# Designing a minibinder against MprA

The target is the response regulator MprA from Planctomycetaceae, possibly a single domain of it.

Target sequence: MSSTTILIADDSRTIRTQVRRILVDEGFGTVEASSGVEALERIRECCPSAAVLDINMPELDGYGVCIELSRMGDPWNRLPIVFLTSMRSQALQTLGDELGAYLCKPVEPQSLLDALASVLPPHMKGTPQSI

Starting binder sequence: QSYKDFLDLTVDKNGNLSLKIDKKKFAEYMKELFPGKEKEKKNLKIIITKGDKEFEFPLPGVYVSKEYIVTLMNILRHEARKYGFEVRGIFQ

Predicted starting complex, target first:
């Protein structure tokens, strides 16, 4: 099998580029979306193994994407998701620390990889890089 | 300030799932997390599974937004995963 493919959904090209670079360096394949609507299209077309999903996107935000995935049923309902967020409050920071699948911007490489590892099945991790 | 203040999810020795949600603390937690969101009163149903076992937990008369529902679902998945359970969803 080829590499595991991760969707990157964020309306910021800068963030998408940063995340893509981290994931490709770790051996993941990537597909990208710049909006929540595009994210749903990519999920249907490409069937990624997980998504790195920005909360704040125009038209359909990250929470709206999750609601739509739930309505679509299996397997879309079970798509693993790592959220990207701008840290806003102590409550949100505490939730992120507890769940491990919420990341504050700016995106740190090891934090992203740890979050993905926490939601992906063991056999779906990226191809090991030479270290 | 932790979701554990409103939520208790445990599994007994027979594999039976118990879920308790304190509605008042749930509302307070989510209001702090998502201030100013419009809410609707809904009667929700939480369905959690493992193999052939299916557990249904009513959550009637709660005021929620999409943010509340998605966040609750993520919290439930995090907790249920510890016991090998899957959250099928939160339904109206």
């Amino acid at each position: 099998m080829s590499s595991t493919t991760i969707l990157i959904a964020d309306d910021s090209r800068t963030i998408r580029t940063q995340v893509r670079r981290i994931l490709v360096d770790e051996g993941f394949g990537t597909v990208e979306a710049s909006s929540g609507v595009e994210a749903l299209e990519r999920i249907r077309e490409c069937c990624p193994s997980a998504a790195v999903l920005d909360i704040n996107m125009p038209e359909l935000d990250g929470y709206g994407v999750c609601i739509e995935l739930s309505r679509m049923g299996d397997p879309w309902n079970r798509l693993p998701i790592v959220f990207l967020t701008s840290m806003r409050s102590q409550a949100l920071q505490t939730l992120g620390d507890e769940l491990g699948a919420y990341l504050c911007k700016p995106v740190e490489p090891q934090s992203l990889l740890d979050a993905l590892a926490s939601v992906l099945p063991p056999h779906m991790k990226g191809t090991p890089q030479s270290i | 300030q932790s979701y554990k203040d409103f939520l208790d999810l445990t599994v007994d020795k027979n594999g039976n799932l118990s879920l308790k949600i304190d509605k008042k603390k749930f509302a307070e937690y989510m209001k702090e997390l998502f201030p100013g969101k419009e809410k609707e009163k809904k009667n929700l149903k939480i369905i959690i599974t493992k193999g052939d076992k299916e557990f249904e937990f009513p959550l009637p008369g709660v005021y929620v937004s999409k943010e509340y529902i998605v966040t609750l679902m993520n919290i439930l998945r995090h907790e249920a995963r510890k016991y090998g359970f899957e959250v099928r969803g939160i339904f109206q």

All structures and binding outcomes here are computer predictions, not measurements.

## Helix 2 and the chain's ends

What do p.Lys66Arg and p.Arg88Leu do to the starting binder's affinity? Binder Lys66 forms a salt bridge with target Asp61 and packs against Tyr63 and Ile67, while binder Arg88 hydrogen-bonds through its backbone to target Asn77. They reduce predicted affinity, so the starting design remains the baseline, the best so far. The salt bridge and backbone bond survive, but Arg66 misses target Tyr63, which may explain the loss.

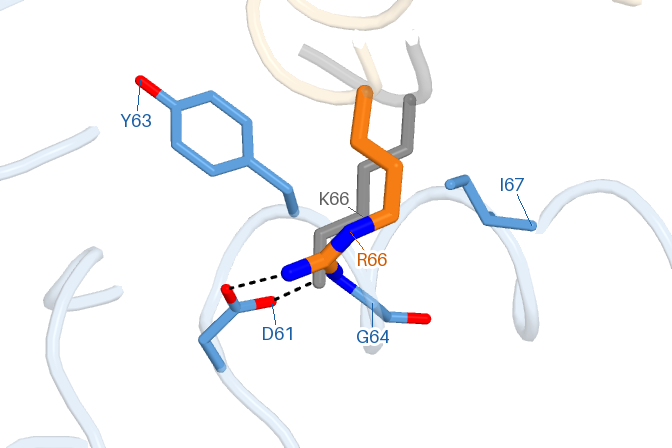
Binder p.Lys66Arg near target Asp61, Tyr63 and Ile67, with the old side chain gray, the new one orange and target residues blue. These views use one predicted model apiece and draw its polar contacts as dashes; the discussion ignores those that don't recur across predictions.

Should we worry about p.Gln1Thr with p.Thr71Tyr? Binder Gln1 grazes target Thr94, and Thr71, in helix 2, lightly touches target Tyr63, Leu95 and Tyr102. Yes, binding is predicted to worsen greatly. No reliable pose emerges, so the new contacts are unknown. A bulky ring may not fit at position 71, but that is a guess.

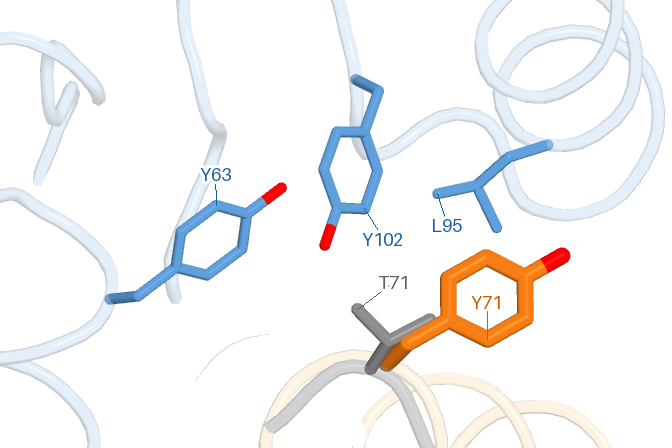
Binder p.Thr71Tyr with target Tyr63, Leu95 and Tyr102.

Say we engineer in p.Tyr3Leu and p.Glu67His: gain, loss or no real change? Binder Tyr3, in a loop, rests on target Glu98 and Leu99; binder Glu67 lies against target Tyr63, near the like-charged Asp61. A predicted loss. Leu3 touches target Thr94, Leu95 and Glu98 but leaves Leu99, while His67 keeps Tyr63 without the charge conflict. Fresh contacts appear elsewhere too, so the contacts do not readily explain the result.

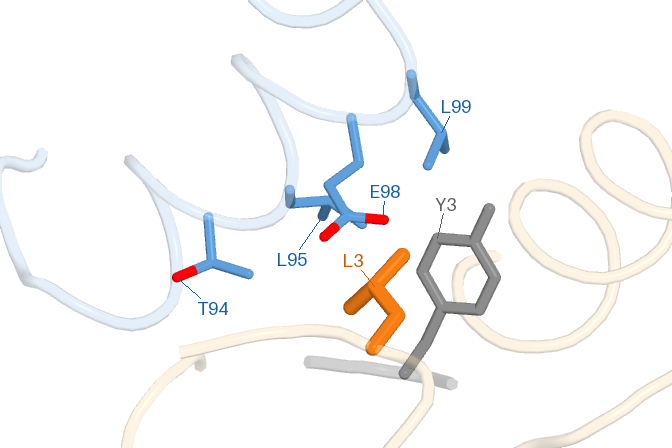
Binder p.Tyr3Leu with target Thr94, Leu95, Glu98 and Leu99.

Does p.Tyr3His with p.Glu67His weaken the interaction? The same baseline contacts are involved: Tyr3 on target Glu98 and Leu99, and Glu67 on target Tyr63. Yes, the modelled interaction weakens sharply. His3 hydrogen-bonds to target Glu98 but gives up the packing. Only position 3 differs from the previous trial, suggesting that this spot prefers a hydrophobic side chain to a polar ring.

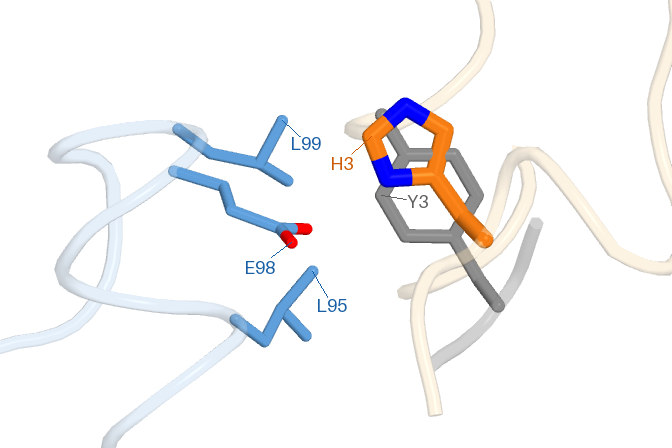
Binder p.Tyr3His with target Leu95, Glu98 and Leu99.

## Helix 2 and the target's aromatic residues

How do p.Asn74Leu and p.Phe91Tyr affect affinity? Binder Asn74, in helix 2, hydrogen-bonds to target Tyr102; Phe91, in strand 5, has no lasting contact. They raise predicted affinity greatly, and both enter the baseline. Leu74 nestles against target Phe83 and Tyr102, and Tyr91 hydrogen-bonds to target Asn77. Binder Arg77 and Arg81 also reach the backbone of target Leu79 and Leu120, respectively. Leucine plausibly suits the aromatic patch better than an amide does, though the trial cannot divide the credit.

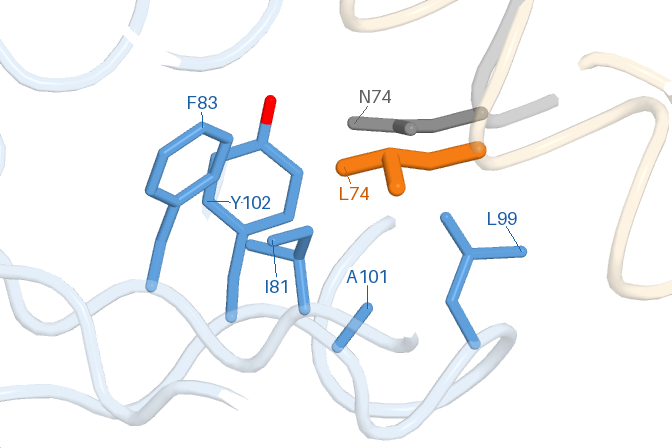
Binder p.Asn74Leu with target Ile81, Phe83 and Tyr102.

Is there cause for concern in p.Lys41Pro with p.Leu74Lys? Binder Lys41, in strand 3, makes no steady contact, while Leu74 sits on target Phe83 and Tyr102. Yes, binding is expected to worsen. Lys74 keeps both rings and hydrogen-bonds to target Ile81's backbone, but binder Arg77 and Arg81 lose backbone bonds to the target. Burying a charge here may be costly, and Pro41, also clear of the target, could strain its strand.

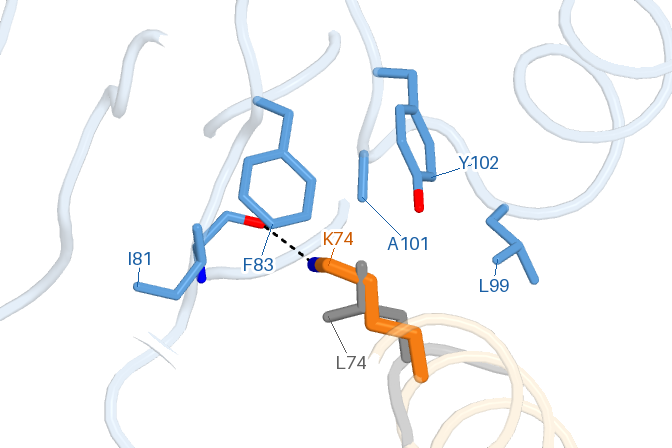
Binder p.Leu74Lys with target Ile81, Phe83 and Tyr102.

Suppose we introduce p.Glu67Asp and p.Ile69Leu: which way does binding move? Binder Glu67 touches target Tyr63 near Asp61, and binder Ile69 leans on target Ile67. The prediction is a loss. Asp67 retains Tyr63 and avoids the nearby charge, but Leu69 has no regular partner. The missing hydrophobic contact may outweigh any electrostatic relief.

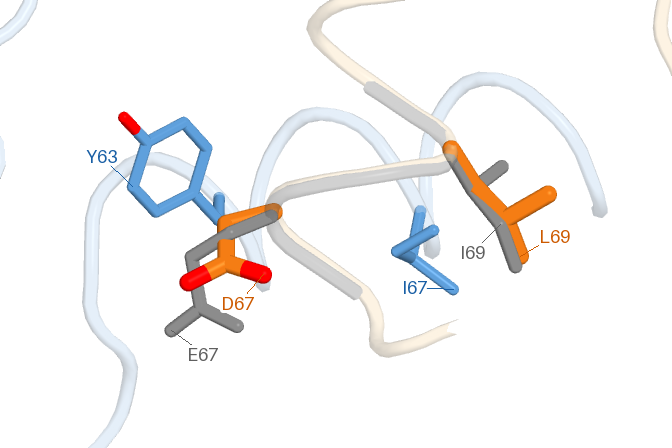
Binder p.Glu67Asp and p.Ile69Leu with target Tyr63 and Ile67.

## Strand 5 and the helical face

Do p.Glu32Asn and p.Arg88Tyr loosen the interaction? Binder Glu32, in helix 1, contacts target Ala91, and Arg88 has its backbone bond to target Asn77. No, the modelled interaction tightens, and both replacements join the baseline. Asn32 only brushes Ala91, whereas Tyr88 keeps the bond and spreads over target Asp74, Asn77 and Arg78. Binder Thr49 now hydrogen-bonds to target Arg78, and binder Tyr91 settles on target Ser70. The broad ring at 88 is the likelier contributor, although it is not tested alone.

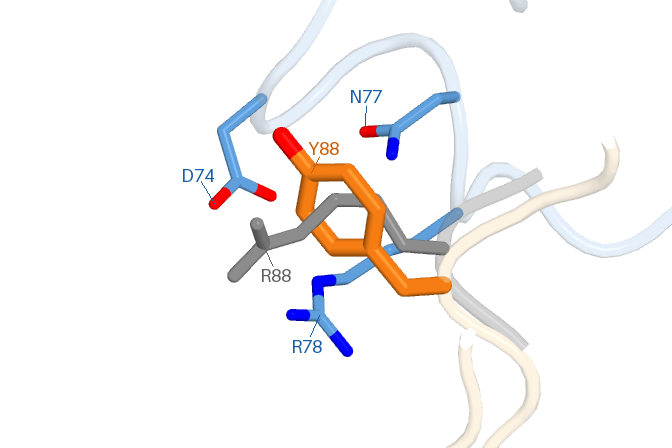
Binder p.Arg88Tyr with target Asp74, Asn77 and Arg78.

What happens to affinity with p.Phe34Thr and p.Glu67Phe? Binder Phe34, in a loop, and Glu67 both press on target Tyr63. Predicted affinity falls steeply. Phe67 stays on Tyr63, but Thr34 merely skims target Met87, and binder Ile75 loses target Leu99. A ring at 67 apparently cannot substitute for the one at 34.

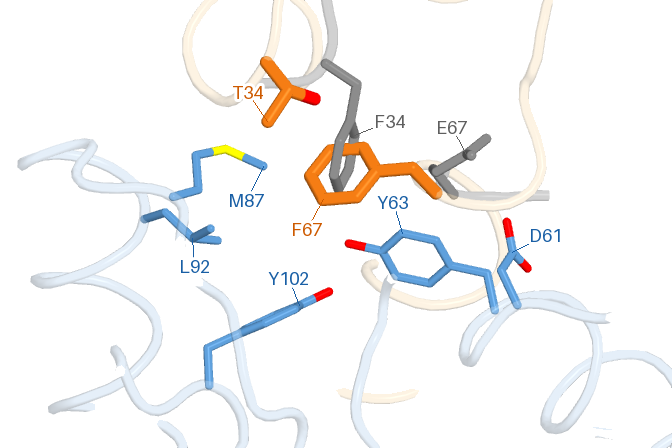
Binder p.Glu67Phe and p.Phe34Thr with target Asp61, Tyr63 and Met87.

Should p.Lys66Arg with p.Tyr88Met worry us? Binder Lys66 contacts target Asp61, Tyr63 and Ile67, and Tyr88 covers target Asp74, Asn77 and Arg78. Yes, binding is predicted to suffer. Arg66 again keeps the salt bridge but misses Tyr63, and Met88 retains only the backbone bond. Lost packing at either position could be responsible.

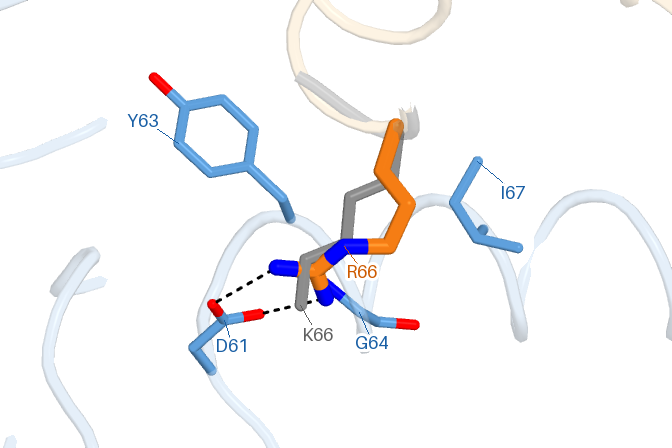
Binder p.Lys66Arg with target Asp61, Tyr63 and Ile67.

Say we make p.Leu33Ile and p.Tyr88Arg: gain, loss or neither? Binder Leu33, in helix 1, meets target Ala91 and Leu92, while Tyr88 lies across the target's Asn77 region. A loss, as computed. Ile33 adds target Leu95, but Arg88 holds only the backbone bond, and binder Thr49 and Tyr91 lose their partners. This fits the idea that a ring at 88 steadies its neighbours.

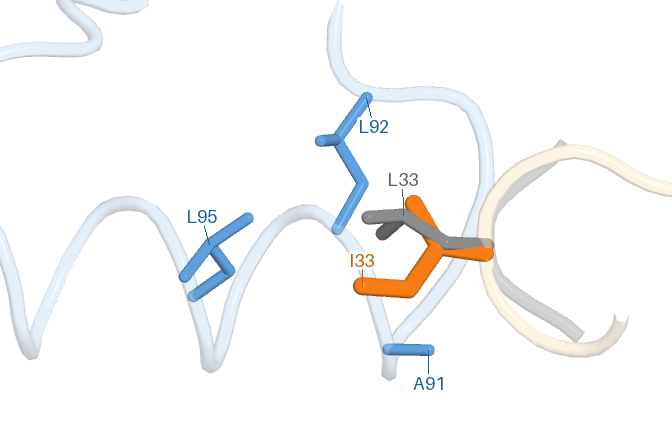
Binder p.Leu33Ile with target Ala91, Leu92 and Leu95.

Do p.Arg77Asp and p.Tyr88Gln weaken the interaction? Binder Arg77 hydrogen-bonds to the backbone of target Asn77 and Leu79 and rests against Arg78, which binder Tyr88 also touches. Yes, the predicted weakening is large. Asp77 has no stable contact, and Gln88 keeps just the backbone bond. Short, acidic aspartate cannot donate hydrogen bonds to carbonyls as arginine can, which probably compounds the loss of the ring.

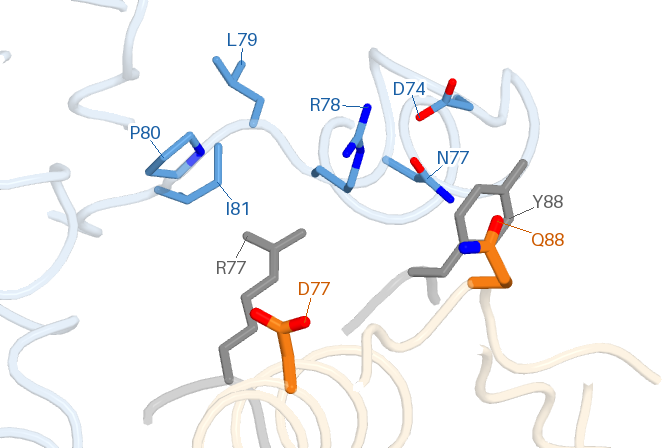
Binder p.Tyr88Gln and p.Arg77Asp with target Asp74, Asn77, Arg78 and Leu79.

## Helix 1 and the rim of the interface

What do p.Tyr3Met and p.Leu33Pro do to affinity? Binder Tyr3 now spans target Leu95, Glu98 and Leu99, and Leu33 contacts target Ala91 and Leu92. They reduce predicted affinity drastically. Met3 reaches only Glu98, Pro33 disengages, and binder Phe34 slips off target Tyr63. Proline may distort helix 1 and displace the following loop.

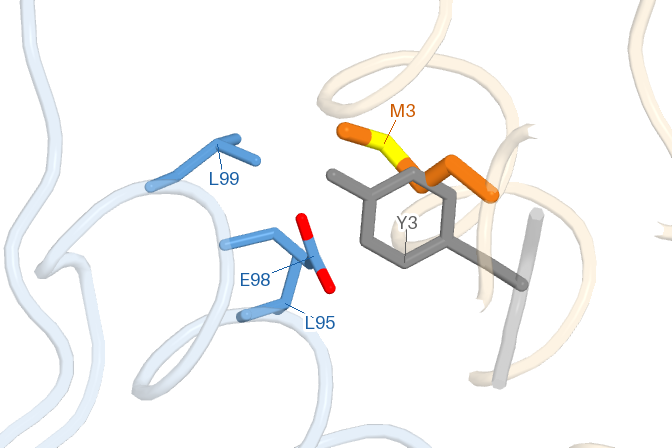
Binder p.Tyr3Met with target Leu95, Glu98 and Leu99.

Need we be wary of p.Leu33Met with p.Glu86Trp? Binder Leu33 sits on target Ala91 and Leu92; Glu86, in strand 5, forms a salt bridge with target Arg78. Yes, modelled binding worsens. Met33 adds target Leu95, and Trp86 lies against target Arg78 and Pro80, but the salt bridge and binder Thr49's bond to Arg78 vanish. The extra packing seems a poor exchange for those polar links.

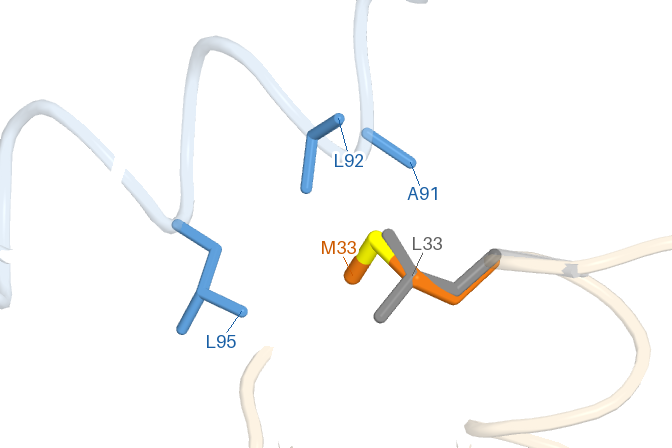
Binder p.Leu33Met with target Ala91, Leu92 and Leu95.

Suppose we build in p.Arg81His and p.Tyr91Phe: gain, loss or no change? Binder Arg81, in helix 2, hydrogen-bonds to the backbone of target Val119 and Leu120, and Tyr91 touches target Ser70. A loss is predicted. Neither new residue holds a contact. Histidine probably lacks the reach, and the missing hydroxyl at 91 may matter too.

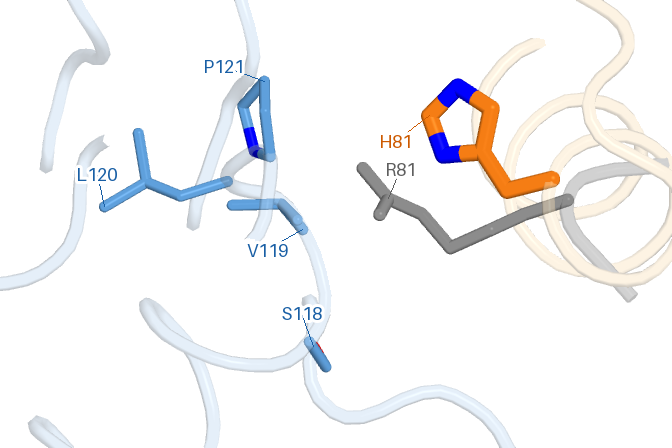
Binder p.Arg81His with target Val119, Leu120 and Pro121.

Does p.Tyr3Leu with p.Tyr91Gln weaken the interaction? Binder Tyr3 covers target Leu95, Glu98 and Leu99, and Tyr91 meets target Ser70. Yes, the computed interaction is weaker. Leu3 contacts only Glu98, Gln91 finds no steady partner, and binder Ser2 loses its hydrogen bond to Glu98. Both smaller side chains seem to leave useful surface uncovered.

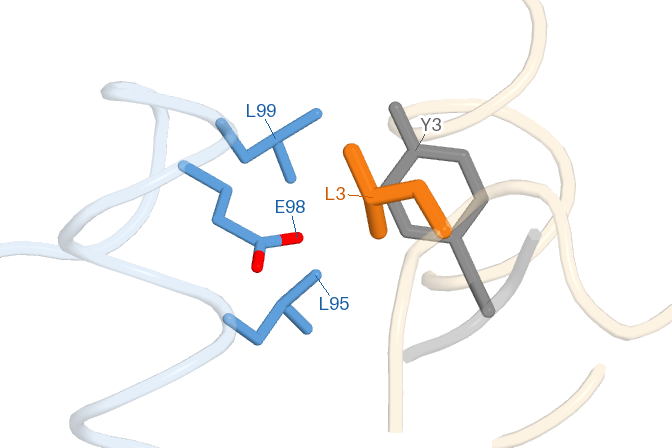
Binder p.Tyr3Leu with target Leu95, Glu98 and Leu99.

## The Tyr63 patch and the flanking rings

How does affinity respond to p.Phe34Tyr and p.Tyr88Phe? Binder Phe34 packs against target Tyr63, and Tyr88 against target Asp74, Asn77 and Arg78. Predicted affinity is about the same, so the baseline stands. Tyr34 adds hydrogen bonds to target Tyr63 and Tyr102, while Phe88 keeps Asp74, Arg78 and the backbone bond. The rings appear to matter more than the hydroxyls, unless opposing effects cancel.

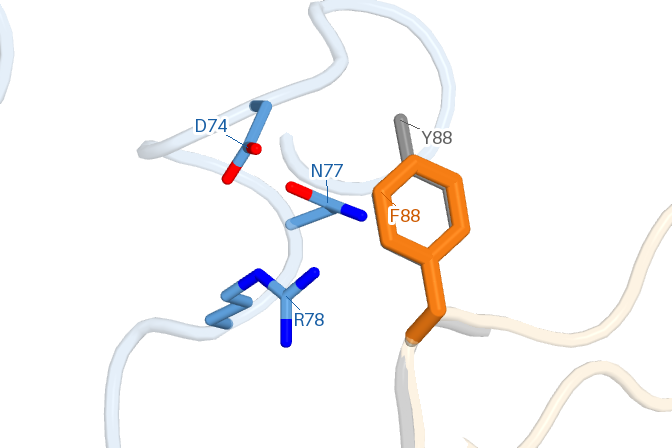
Binder p.Tyr88Phe with target Asp74, Asn77 and Arg78.

Should we be uneasy about p.Val70Ala with p.Tyr91Phe? Binder Val70, in helix 2, sits among target Tyr63, Cys66, Ile67 and Phe83, and Tyr91 rests on target Ser70. Yes, binding is predicted to worsen severely. Ala70 reaches only Cys66, and Phe91 scarcely meets Ser70. Alanine likely leaves a hydrophobic cavity, though the other replacement may share the blame.

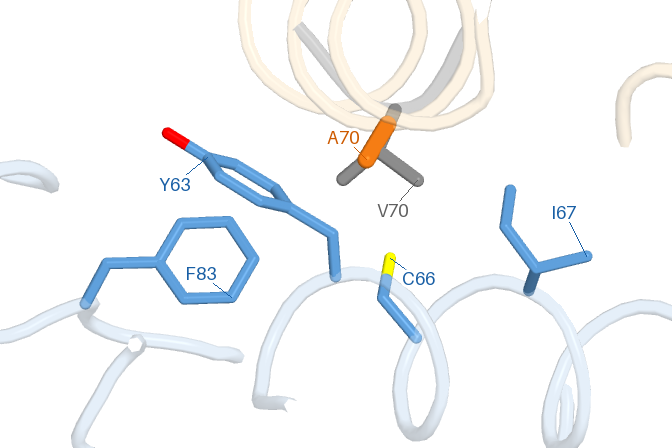
Binder p.Val70Ala with target Tyr63, Cys66, Ile67 and Phe83.

Say we combine p.Tyr3Leu and p.Tyr91Trp: gain, loss or neither? These binder tyrosines touch the target at Leu95, Glu98 and Leu99, and at Ser70, respectively. The prediction is a loss. Leu3 keeps only Glu98, binder Ser2 loses its hydrogen bond, and Trp91 hardly reaches Ser70. A larger ring at 91 does not appear to compensate.

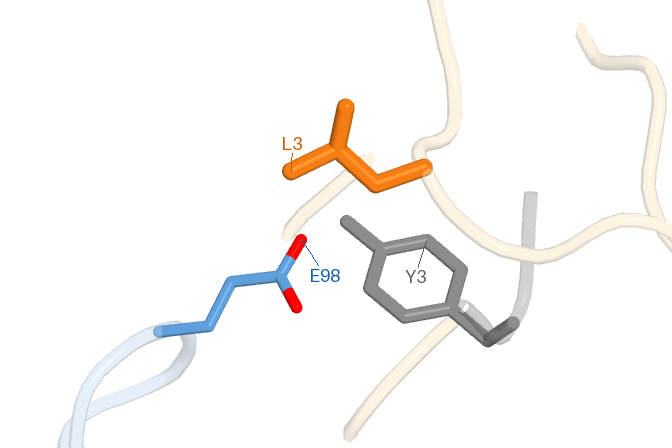
Binder p.Tyr3Leu with target Glu98, the old binder laid onto the new pose.

## What MprA wants from a binder

The best design carries p.Glu32Asn, p.Asn74Leu, p.Arg88Tyr and p.Phe91Tyr. Its predicted binding is far better than the starting design's, and its interface is modelled with confidence.

Final binder sequence: QSYKDFLDLTVDKNGNLSLKIDKKKFAEYMKNLFPGKEKEKKNLKIIITKGDKEFEFPLPGVYVSKEYIVTLMLILRHEARKYGFEVYGIYQ

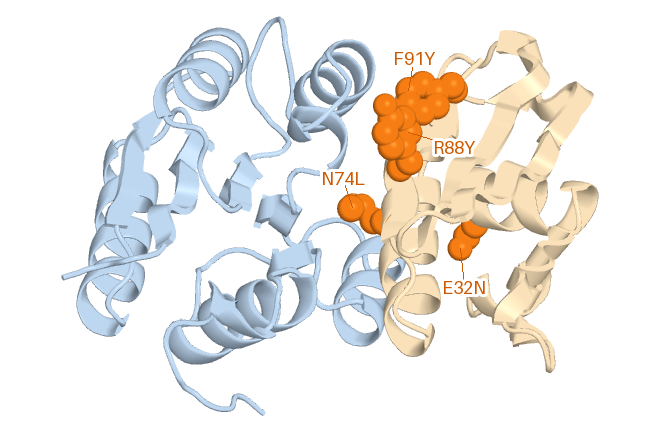
The final complex, target pale blue and binder pale orange, with side chains that differ from the start as orange spheres.

Because replacements come in pairs, single-position preferences are inferences. The predictions favor a hydrophobic face on helix 2, with binder Val70 filling the space between target Tyr63 and Phe83, and Leu74 against target Phe83 and Tyr102. Binder Leu33 on target Ala91 and Leu92, and a ring at binder position 34 on target Tyr63, extend that face.

Around it, they favor tyrosine at binder positions 3 and 91, and tyrosine or phenylalanine at 88 beside target Arg78. Long or charged side chains supply the polar anchors: binder Lys66 to target Asp61, binder Glu86 to target Arg78, and binder Arg77 and Arg81 to the target's backbone.

They disfavor shrinking binder Val70, a charge at 74, proline at 33, histidine at 3, shorter side chains at 77 or 81, and probably bulk at 71. No pair that alters binder Glu67 improves predicted binding, despite its like-charged neighbour on the target.